# Reading a minibinder interface with yitW, swap by swap

The starting design is a helical minibinder of 88 residues that rests mainly through its second helix on yitW, a putative MIP18 family protein from Acidimicrobiia. Every structure and outcome here is a computer prediction, with no binding measured.

Target sequence: MALTNDPIEAIYNALRQVYDPELGLDIVSMGLIYRLEAEGDRVKIDMTLTTPGCPVSETLPEMARLAAANALGPDGECRIDFQIVWDPPWCPDLIEPESLAALGL

Starting design: PNWSSAEEAEFHRIMAEAIAEAIRLSGGESYLPAVVGLWALARSLPSPEDAREAADIFRELLLEGNPEILSSYDLVREEVRRRWEALQ

This is the structural model for those sequences.
């Protein structure tokens, strides 16, 4: 839950509540967020996916985009510049070490 | 592990091939837990050549197609390790 006026912090906290259904980890812990930066009055978010062309790849980004927008309040969707990126390709090395440990790995 | 840059590059090349094989064989089914299990096991091994052996075993598991094993990163890790150790 965000306890700050910082839009970046608010979005970060919101994205930590969006979970990948296959691993049960949030998308931040999985290393899927490549860019989260203020750019003027907008926020740029670059997100990647674990599998190019997988059917799940359409649902998770929409959940992430909506979570980020909601974190900014009523006009949040107008303030988010969200895109899916594929470079560099995701790999399990990007998972936070603490999250791997929690999985017993 | 404390691998050289060349070893890291070789490891990633090997693992990228294994992931591509998993995608090709999945038929639209989830492969992510299996890939994470393989990756965790391979990272624990002494060398990239050991990771290649692990990847070969993983391919056998994919072809066997047991969904209970392949849907669990822990079971994939344990089974690949067991077979890899049997080959040593």
């Amino acid at each position: 839950m965000a306890l700050t006026n910082d839009p970046i912090e608010a979005i970060y906290n919101a994205l930590r509540q969006v979970y990948d259904p296959e691993l049960g980890l949030d998308i931040v812990s999985m290393g899927l967020i490549y860019r989260l930066e203020a750019e003027g009055d907008r926020v740029k978010i670059d997100m990647t996916l674990t599998t190019p062309g997988c059917p799940v790849s359409e649902t998770l980004p929409e959940m992430a985009r909506l979570a980020a927008a909601n974190a900014l309040g009523p006009d949040g969707e107008c303030r988010i510049d969200f895109q899916i990126v594929w470079d560099p390709p995701w790999c399990p090395d990007l998972i936070e070490p603490e999250s791997l440990a929690a999985l017993g790995l | 592990p404390n691998w050289s840059s060349a070893e890291e590059a070789e490891f990633h090349r090997i693992m990228a091939e294994a992931i591509a094989e998993a995608i090709r064989l999945s038929g639209g089914e989830s492969y992510l837990p299996a890939v994470v299990g393989l990756w965790a096991l391979a990272r624990s091994l002494p060398s990239p050549e050991d990771a290649r052996e692990a990847a070969d075993i993983f391919r056998e598991l994919l072809l066997e197609g047991n969904p209970e094993i392949l849907s669990s990163y822990d079971l994939v890790r344990e089974e690949v390790r067991r077979r890899w150790e049997a080959l040593q």

Along binder helix 2, Leu32 and Val36 lie against target Leu23, while Trp39 and Arg43 meet target Asp93, as does His12 from helix 1. From helix 5, Tyr73 and Arg77 reach the target's last residue, Leu105.

Each design is compared with the baseline, the best design so far. Residues are the binder's unless assigned to the target.

## Design 1: Arg77

Q: Does tyrosine in place of Arg77 enhance binding?

A: Yes, it greatly enhances predicted binding, and this becomes the baseline. Arginine hydrogen-bonds to the backbone of target Gly104 and rests on target Leu105. Tyrosine keeps only the leucine contact, so an uncharged ring may suit this hydrophobic neighbor better.

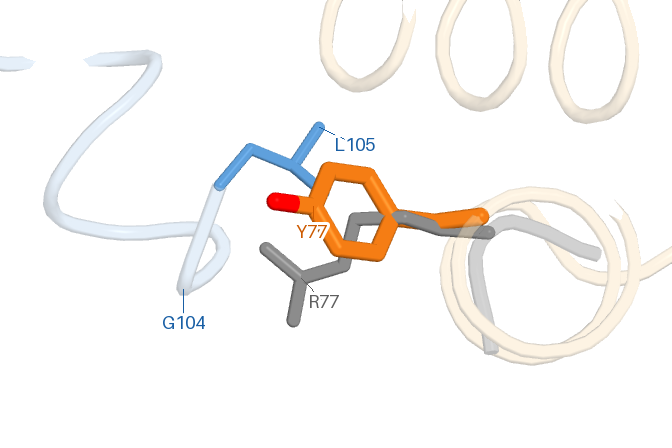
Tyrosine in place of Arg77 near target Gly104 and Leu105, with the old side chain gray, the new one orange and target residues blue. Here and below, any dashes link polar atoms that lie close in one sampled model; the text goes by what most predictions agree on, which may be fewer bonds.

## Design 2: His12 and Leu32

Q: Could asparagine in place of His12, with alanine in place of Leu32, cost the binder some grip?

A: Yes, the predicted grip loosens drastically, and neither swap is kept. His12 hydrogen-bonds to target Asp93, and Leu32 nestles among target Glu22, Leu23, Thr50 and Trp90. The variant cannot be placed reliably, and either smaller side chain could be responsible.

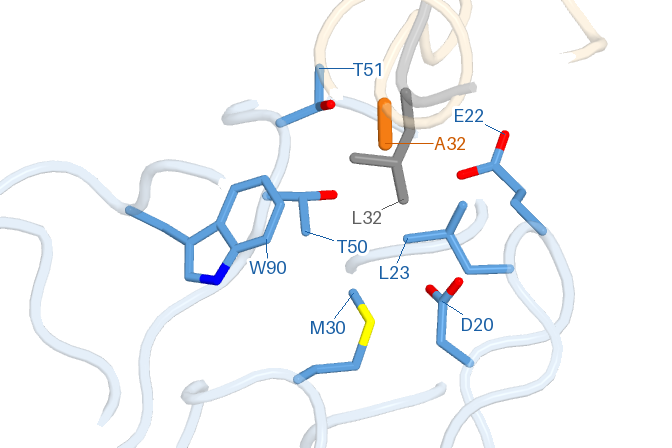
Alanine in place of Leu32, near target Glu22, Leu23, Thr50 and Trp90.

## Design 3: Trp39

Q: What happens if we go with tyrosine in place of Trp39?

A: Predicted binding gets much weaker, so tryptophan stays. It spreads over target Cys91, Pro92 and Asp93 and hydrogen-bonds to that aspartate. With tyrosine, no dependable binding mode emerges, perhaps because the smaller ring cannot provide both the coverage and the bond.

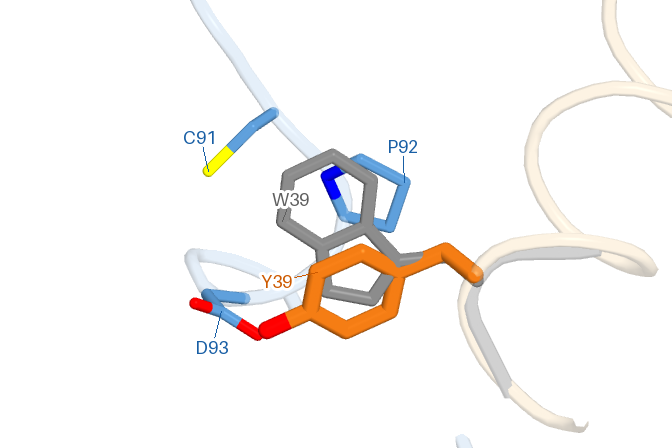
Tyrosine in place of Trp39, laid onto the baseline's pose beside target Cys91, Pro92 and Asp93.

## Design 4: Ile19

Q: Give a verdict on glutamine in place of Ile19: tighter, looser or the same?

A: Tighter, as modelled, making this the baseline. Isoleucine, in helix 1, has no consistent contact with the target, whereas glutamine brushes target Thr50, Trp90, Cys91 and Pro92. Ile23 also gains packing against target Thr51, and Val36 against target Pro92, suggesting that the polar amide lets the helices settle closer.

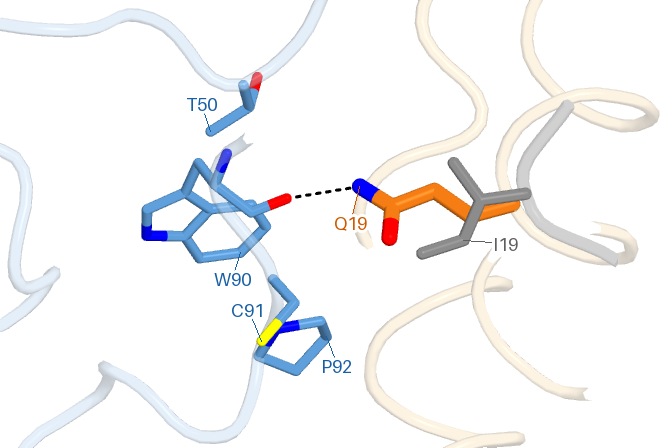
Glutamine in place of Ile19, near target Thr50, Trp90, Cys91 and Pro92.

## Design 5: Val36

Q: Suppose someone puts glutamate in place of Val36. Is that an upgrade?

A: No, it is a steep predicted downgrade, and valine stays. Valine sits among target Leu23, Pro92 and Ile95, where burying a charge is probably costly. With glutamate, the binder's placement becomes uncertain.

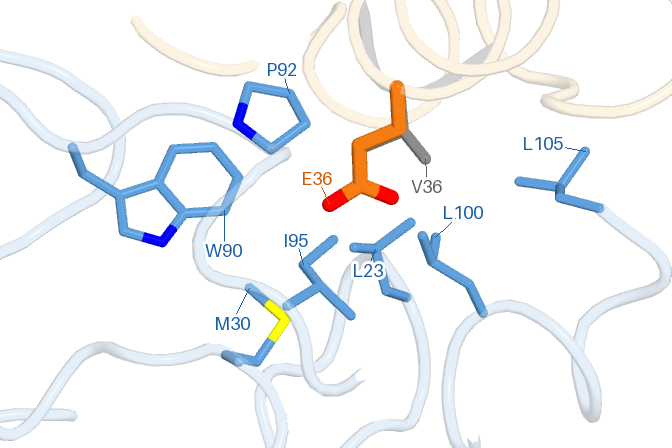
Glutamate in place of Val36, laid onto the baseline's pose near target Leu23, Pro92 and Ile95.

## Design 6: Gln19

Q: Does leucine in place of Gln19 improve binding?

A: No, it makes computed binding far worse, so glutamine remains. Like isoleucine, leucine finds no lasting target contact, and the packing that Ile23 and Val36 gain with glutamine disappears. Both hydrocarbon side chains trail the amide, which suggests that polarity matters here.

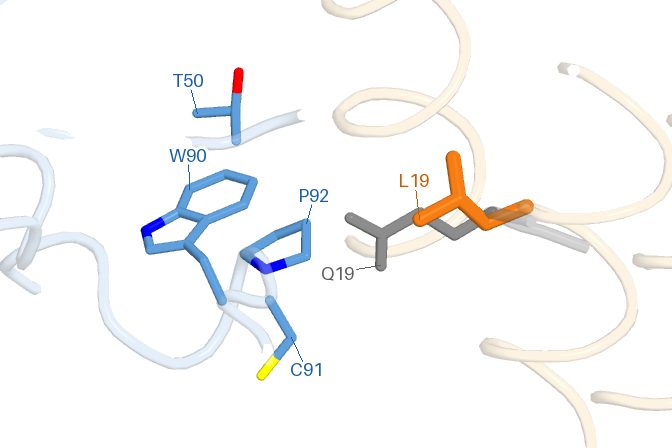
Leucine in place of Gln19, near target Thr50, Trp90, Cys91 and Pro92.

## Design 7: Ala40

Q: Does methionine in place of Ala40 enhance binding?

A: No, it reduces predicted binding and is dropped. From helix 2, alanine touches target Leu105, and methionine reaches target Pro92 and Leu100 as well. His12 stops packing against target Asp93, but the contacts do not clearly explain the decline.

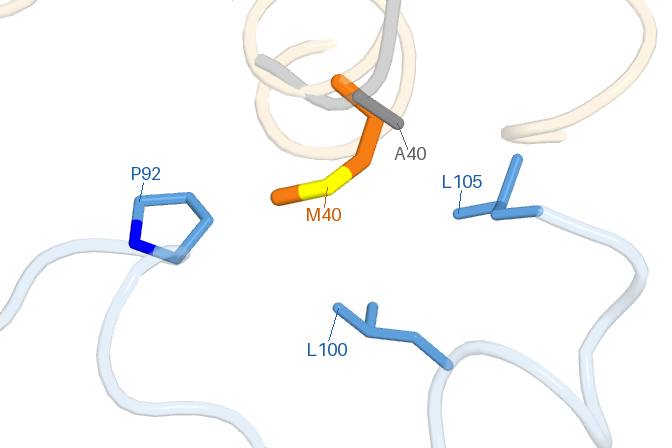
Methionine in place of Ala40, near target Pro92, Leu100 and Leu105.

## Design 8: Arg43

Q: Could valine in place of Arg43 cost the binder some grip?

A: Yes, the modelled grip loosens sharply, and arginine stays. Its salt bridge with target Asp93 is impossible for a short, neutral valine, which may partly explain why the variant has no trustworthy position on the target.

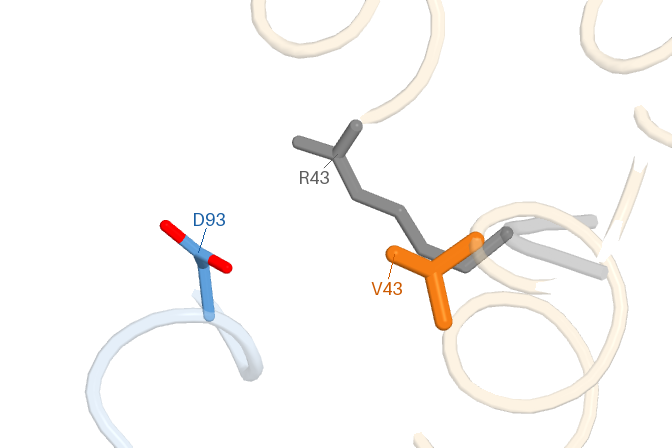
Valine in place of Arg43, near target Asp93.

## Design 9: Leu32 and Tyr73

Q: What happens with phenylalanine in place of Leu32 and aspartate in place of Tyr73?

A: Predicted binding gets much weaker, and the baseline stands. Phenylalanine keeps leucine's partners and adds target Met30. Aspartate still touches target Leu105 but loses tyrosine's packing and backbone hydrogen bond with target Leu103, while Val36 parts from target Pro92. Either the added bulk or the new charge could be at fault.

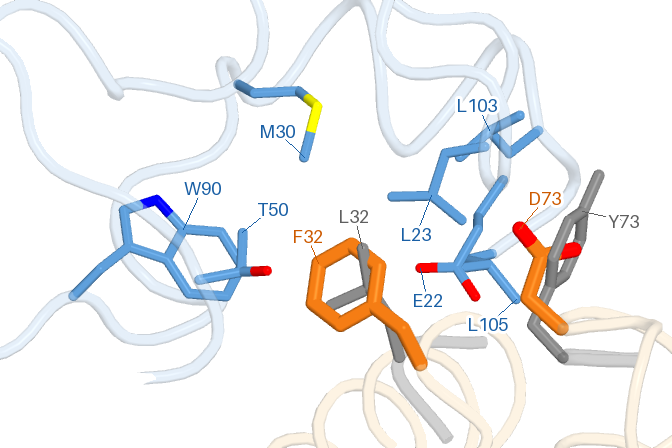
Phenylalanine in place of Leu32 and aspartate in place of Tyr73, near target Leu23, Met30, Trp90, Leu103 and Leu105.

## Design 10: His12 and Tyr73

Q: Give a verdict on asparagine in place of His12 with isoleucine in place of Tyr73: tighter, looser or the same?

A: Looser, by prediction, so both are dropped. Asparagine only grazes target Asp93, giving up histidine's hydrogen bond. Isoleucine keeps target Leu105 but loses target Leu103, and Pro33 comes away from target Leu23. The two swaps' effects cannot be separated.

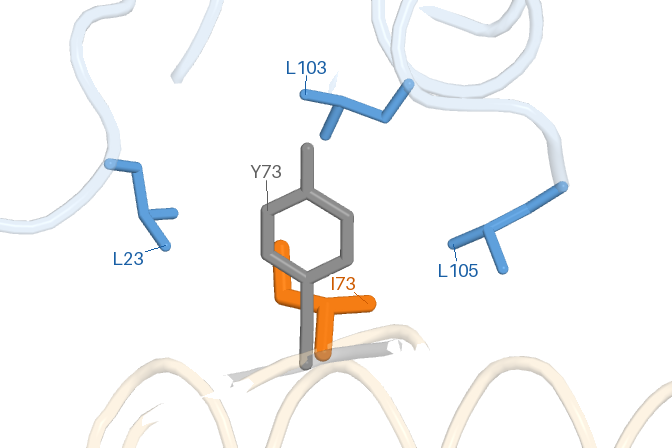
Isoleucine in place of Tyr73, near target Leu23, Leu103 and Leu105.

## Design 11: Tyr73 and Asp74

Q: Suppose someone puts asparagine in place of Tyr73 and tyrosine in place of Asp74. Is that an upgrade?

A: No, the prediction is more of a wash, and the baseline holds. Asparagine loses packing against target Leu103 but preserves the bond to its backbone and the contact with target Leu105. Position 74 goes from no regular contact to skimming target Gly104 and Leu105.

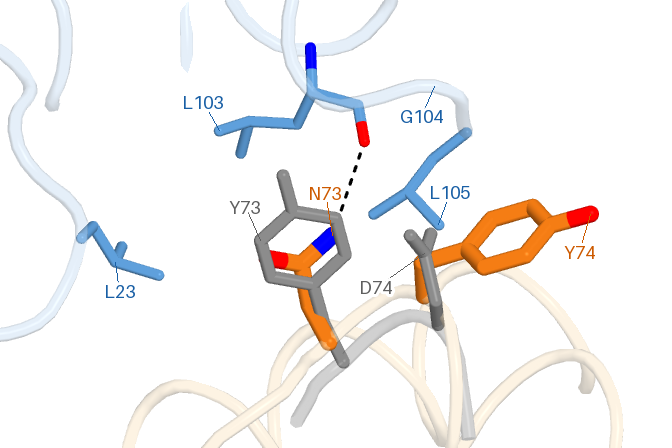
Asparagine in place of Tyr73 and tyrosine in place of Asp74, near target Leu103, Gly104 and Leu105.

## Design 12: Pro33

Q: Does isoleucine in place of Pro33 improve binding?

A: No, it is roughly neutral as computed, and proline stays. In helix 2, proline leans on target Leu23, whereas isoleucine only brushes target Glu22 and Leu23. Ile23 loses target Thr51, and Tyr73 shifts its hydrogen bond from the backbone of target Leu103 to that of target Leu23, also packing there. Gains and losses may cancel.

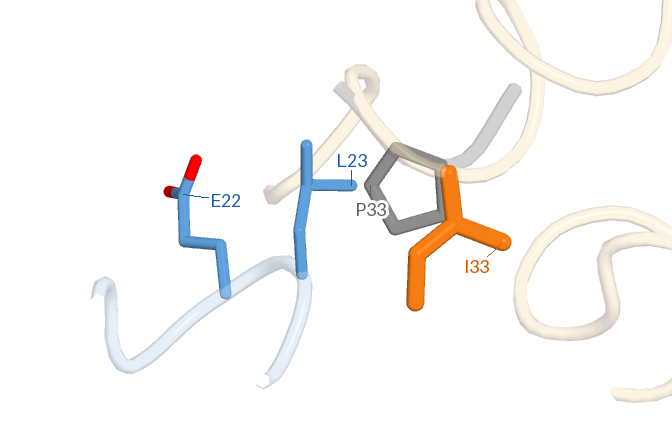
Isoleucine in place of Pro33, near target Glu22 and Leu23.

## Design 13: Val35 and Ala40

Q: Does phenylalanine in place of both Val35 and Ala40 enhance binding?

A: Yes, it enhances predicted binding, and both swaps enter the baseline. Phe35 rests against target Pro92, which valine hardly reaches, and Phe40 extends beyond target Leu105 to target Pro92 and Leu100. Gln19 gains a hydrogen bond to the backbone of target Thr50, and Tyr31 one to target Thr51. These gains apparently outweigh His12 leaving target Asp93 and Val36 leaving target Ile95, though neither ring can be credited alone.

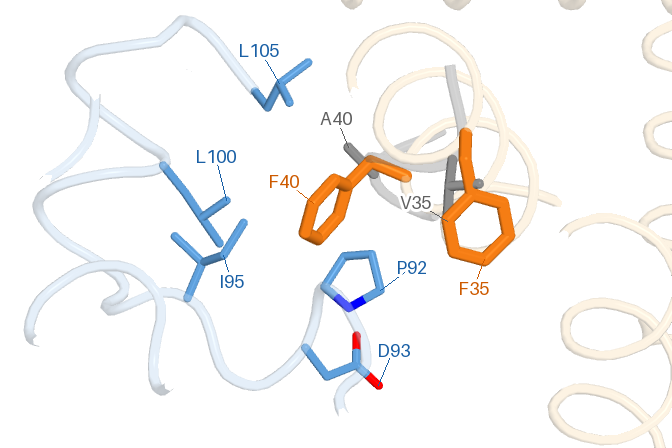
Phenylalanine in place of Val35 and Ala40, near target Pro92, Leu100 and Leu105.

## Design 14: Pro33 and Phe40

Q: Could alanine in place of Pro33, with histidine in place of Phe40, cost the binder some grip?

A: Yes, the expected grip loosens greatly, and neither is kept. Alanine has less contact than proline with target Leu23, and Val36 loses that leucine too. Histidine retains target Pro92 and Leu100 but misses target Leu105. Thinner hydrophobic packing at either site could explain the drop.

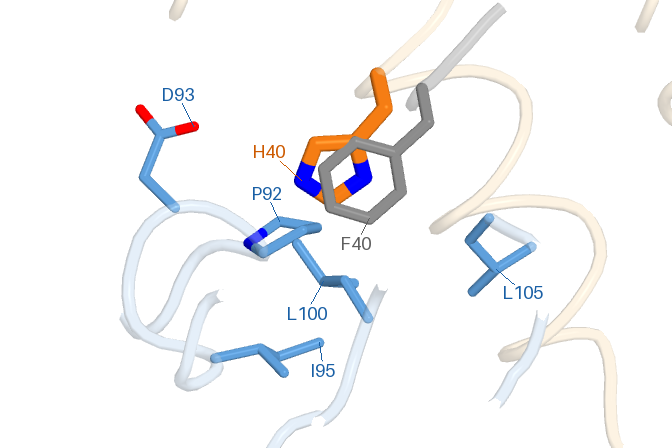
Histidine in place of Phe40, near target Pro92, Leu100 and Leu105.

## Design 15: Arg43

Q: What happens if we go with leucine in place of Arg43?

A: Modelled binding gets weaker, so arginine remains. The salt bridge to target Asp93 gives way to a glancing contact. Together with the valine result, this suggests that arginine's charge and reach matter.

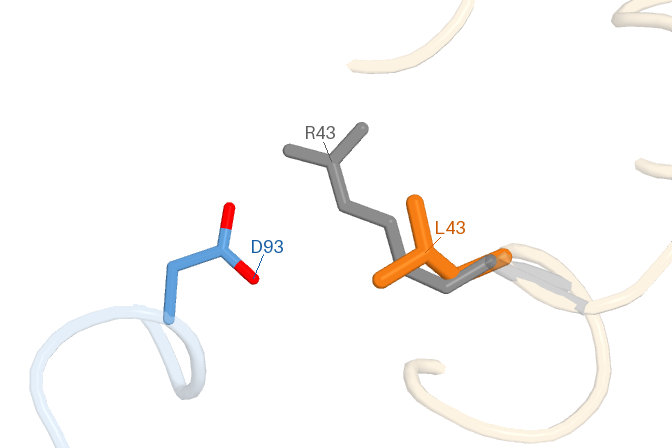
Leucine in place of Arg43, near target Asp93.

## Design 16: Tyr73

Q: Give a verdict on histidine in place of Tyr73: tighter, looser or the same?

A: About the same in prediction, leaving the baseline unchanged. Both rings lie against target Leu103 and Leu105. Histidine adds a hydrogen bond to the former's backbone, and the loop residue Ser30 gains a hydrogen bond and packing with target Glu22, all without evident benefit.

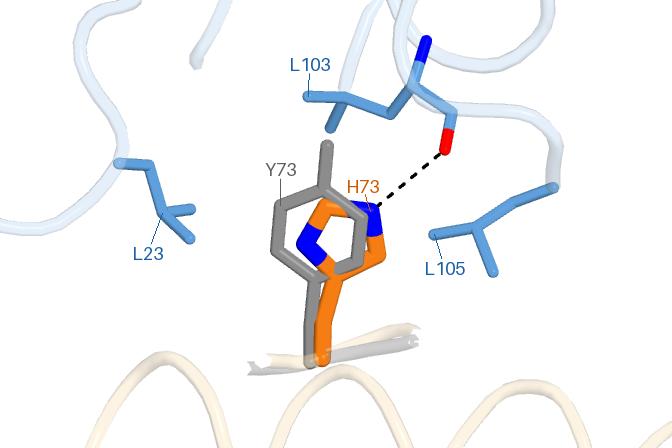
Histidine in place of Tyr73, near target Leu23, Leu103 and Leu105.

## Design 17: Tyr73

Q: Suppose someone puts proline in place of Tyr73. Is that an upgrade?

A: Yes, a predicted upgrade, and it becomes the baseline. Proline keeps the packing against target Leu103 and Leu105, Asp74 now meets target Gly104, and Ser30 engages target Glu22. Histidine brings the same Ser30 contacts, so they are unlikely to be the whole explanation. Proline's compact, rigid ring may help seat helix 5.

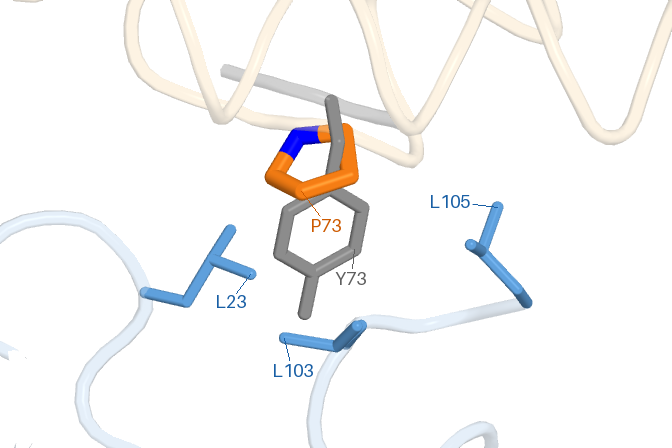
Proline in place of Tyr73, near target Leu23, Leu103 and Leu105.

## Design 18: Leu32 and Val36

Q: Does isoleucine in place of Leu32, with asparagine in place of Val36, improve binding?

A: No, it makes predicted binding far worse, and both are dropped. Leu32 and Val36 share target Leu23 and also reach target Trp90 and Pro92, respectively. The variant finds no convincing fit, possibly through altered branching at 32, polarity at 36, or both.

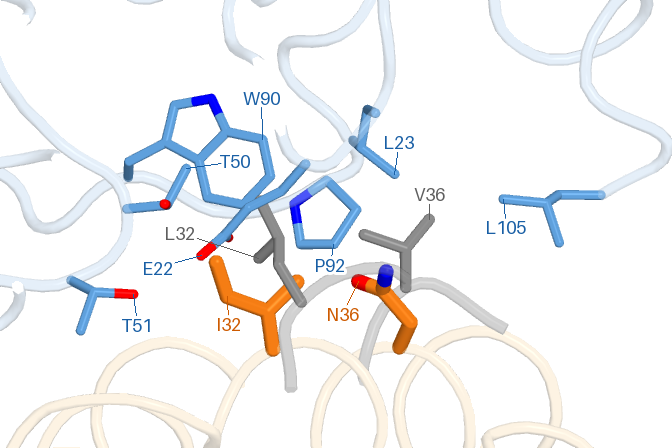
Isoleucine in place of Leu32 and asparagine in place of Val36, near target Leu23, Trp90 and Pro92.

## What this target wants from a binder

Design 17 is the best overall, with predicted binding far better than the start. It carries Gln19, Phe35, Phe40, Pro73 and Tyr77.

Final design: PNWSSAEEAEFHRIMAEAQAEAIRLSGGESYLPAFVGLWFLARSLPSPEDAREAADIFRELLLEGNPEILSSPDLVYEEVRRRWEALQ

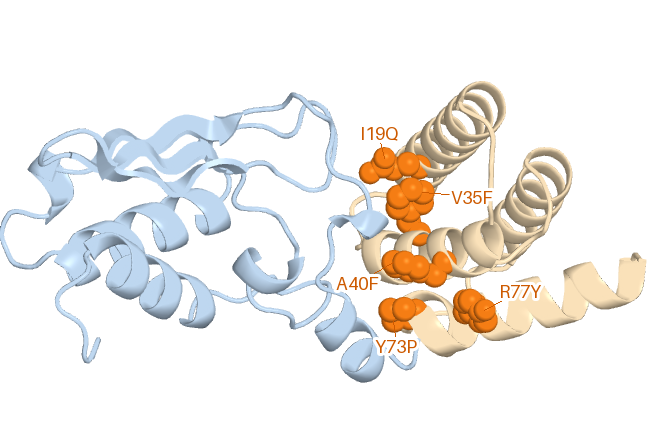
The final complex, with the target pale blue, the binder pale orange and side chains that differ from the start as orange spheres.

The predictions favor a hydrophobic face on helix 2: leucine at 32 and valine at 36 against target Leu23, with phenylalanines at 35 and 40, supported only as a pair, around target Pro92. Target Asp93 is best served by a hydrogen bond from Trp39 and a salt bridge from Arg43. On the flanks, they favor a polar glutamine at 19 near target Thr50, and proline at 73 and tyrosine at 77 against the target's tail.

They argue against a negative charge at 36, a smaller ring at 39, methionine at 40, and aliphatic side chains at 19 or 43. Replacing Leu32 also looks risky, although it is only ever changed alongside another residue. Extra contacts alone do not guarantee better predicted binding, so each side chain should match the shape and chemistry of the surface it faces.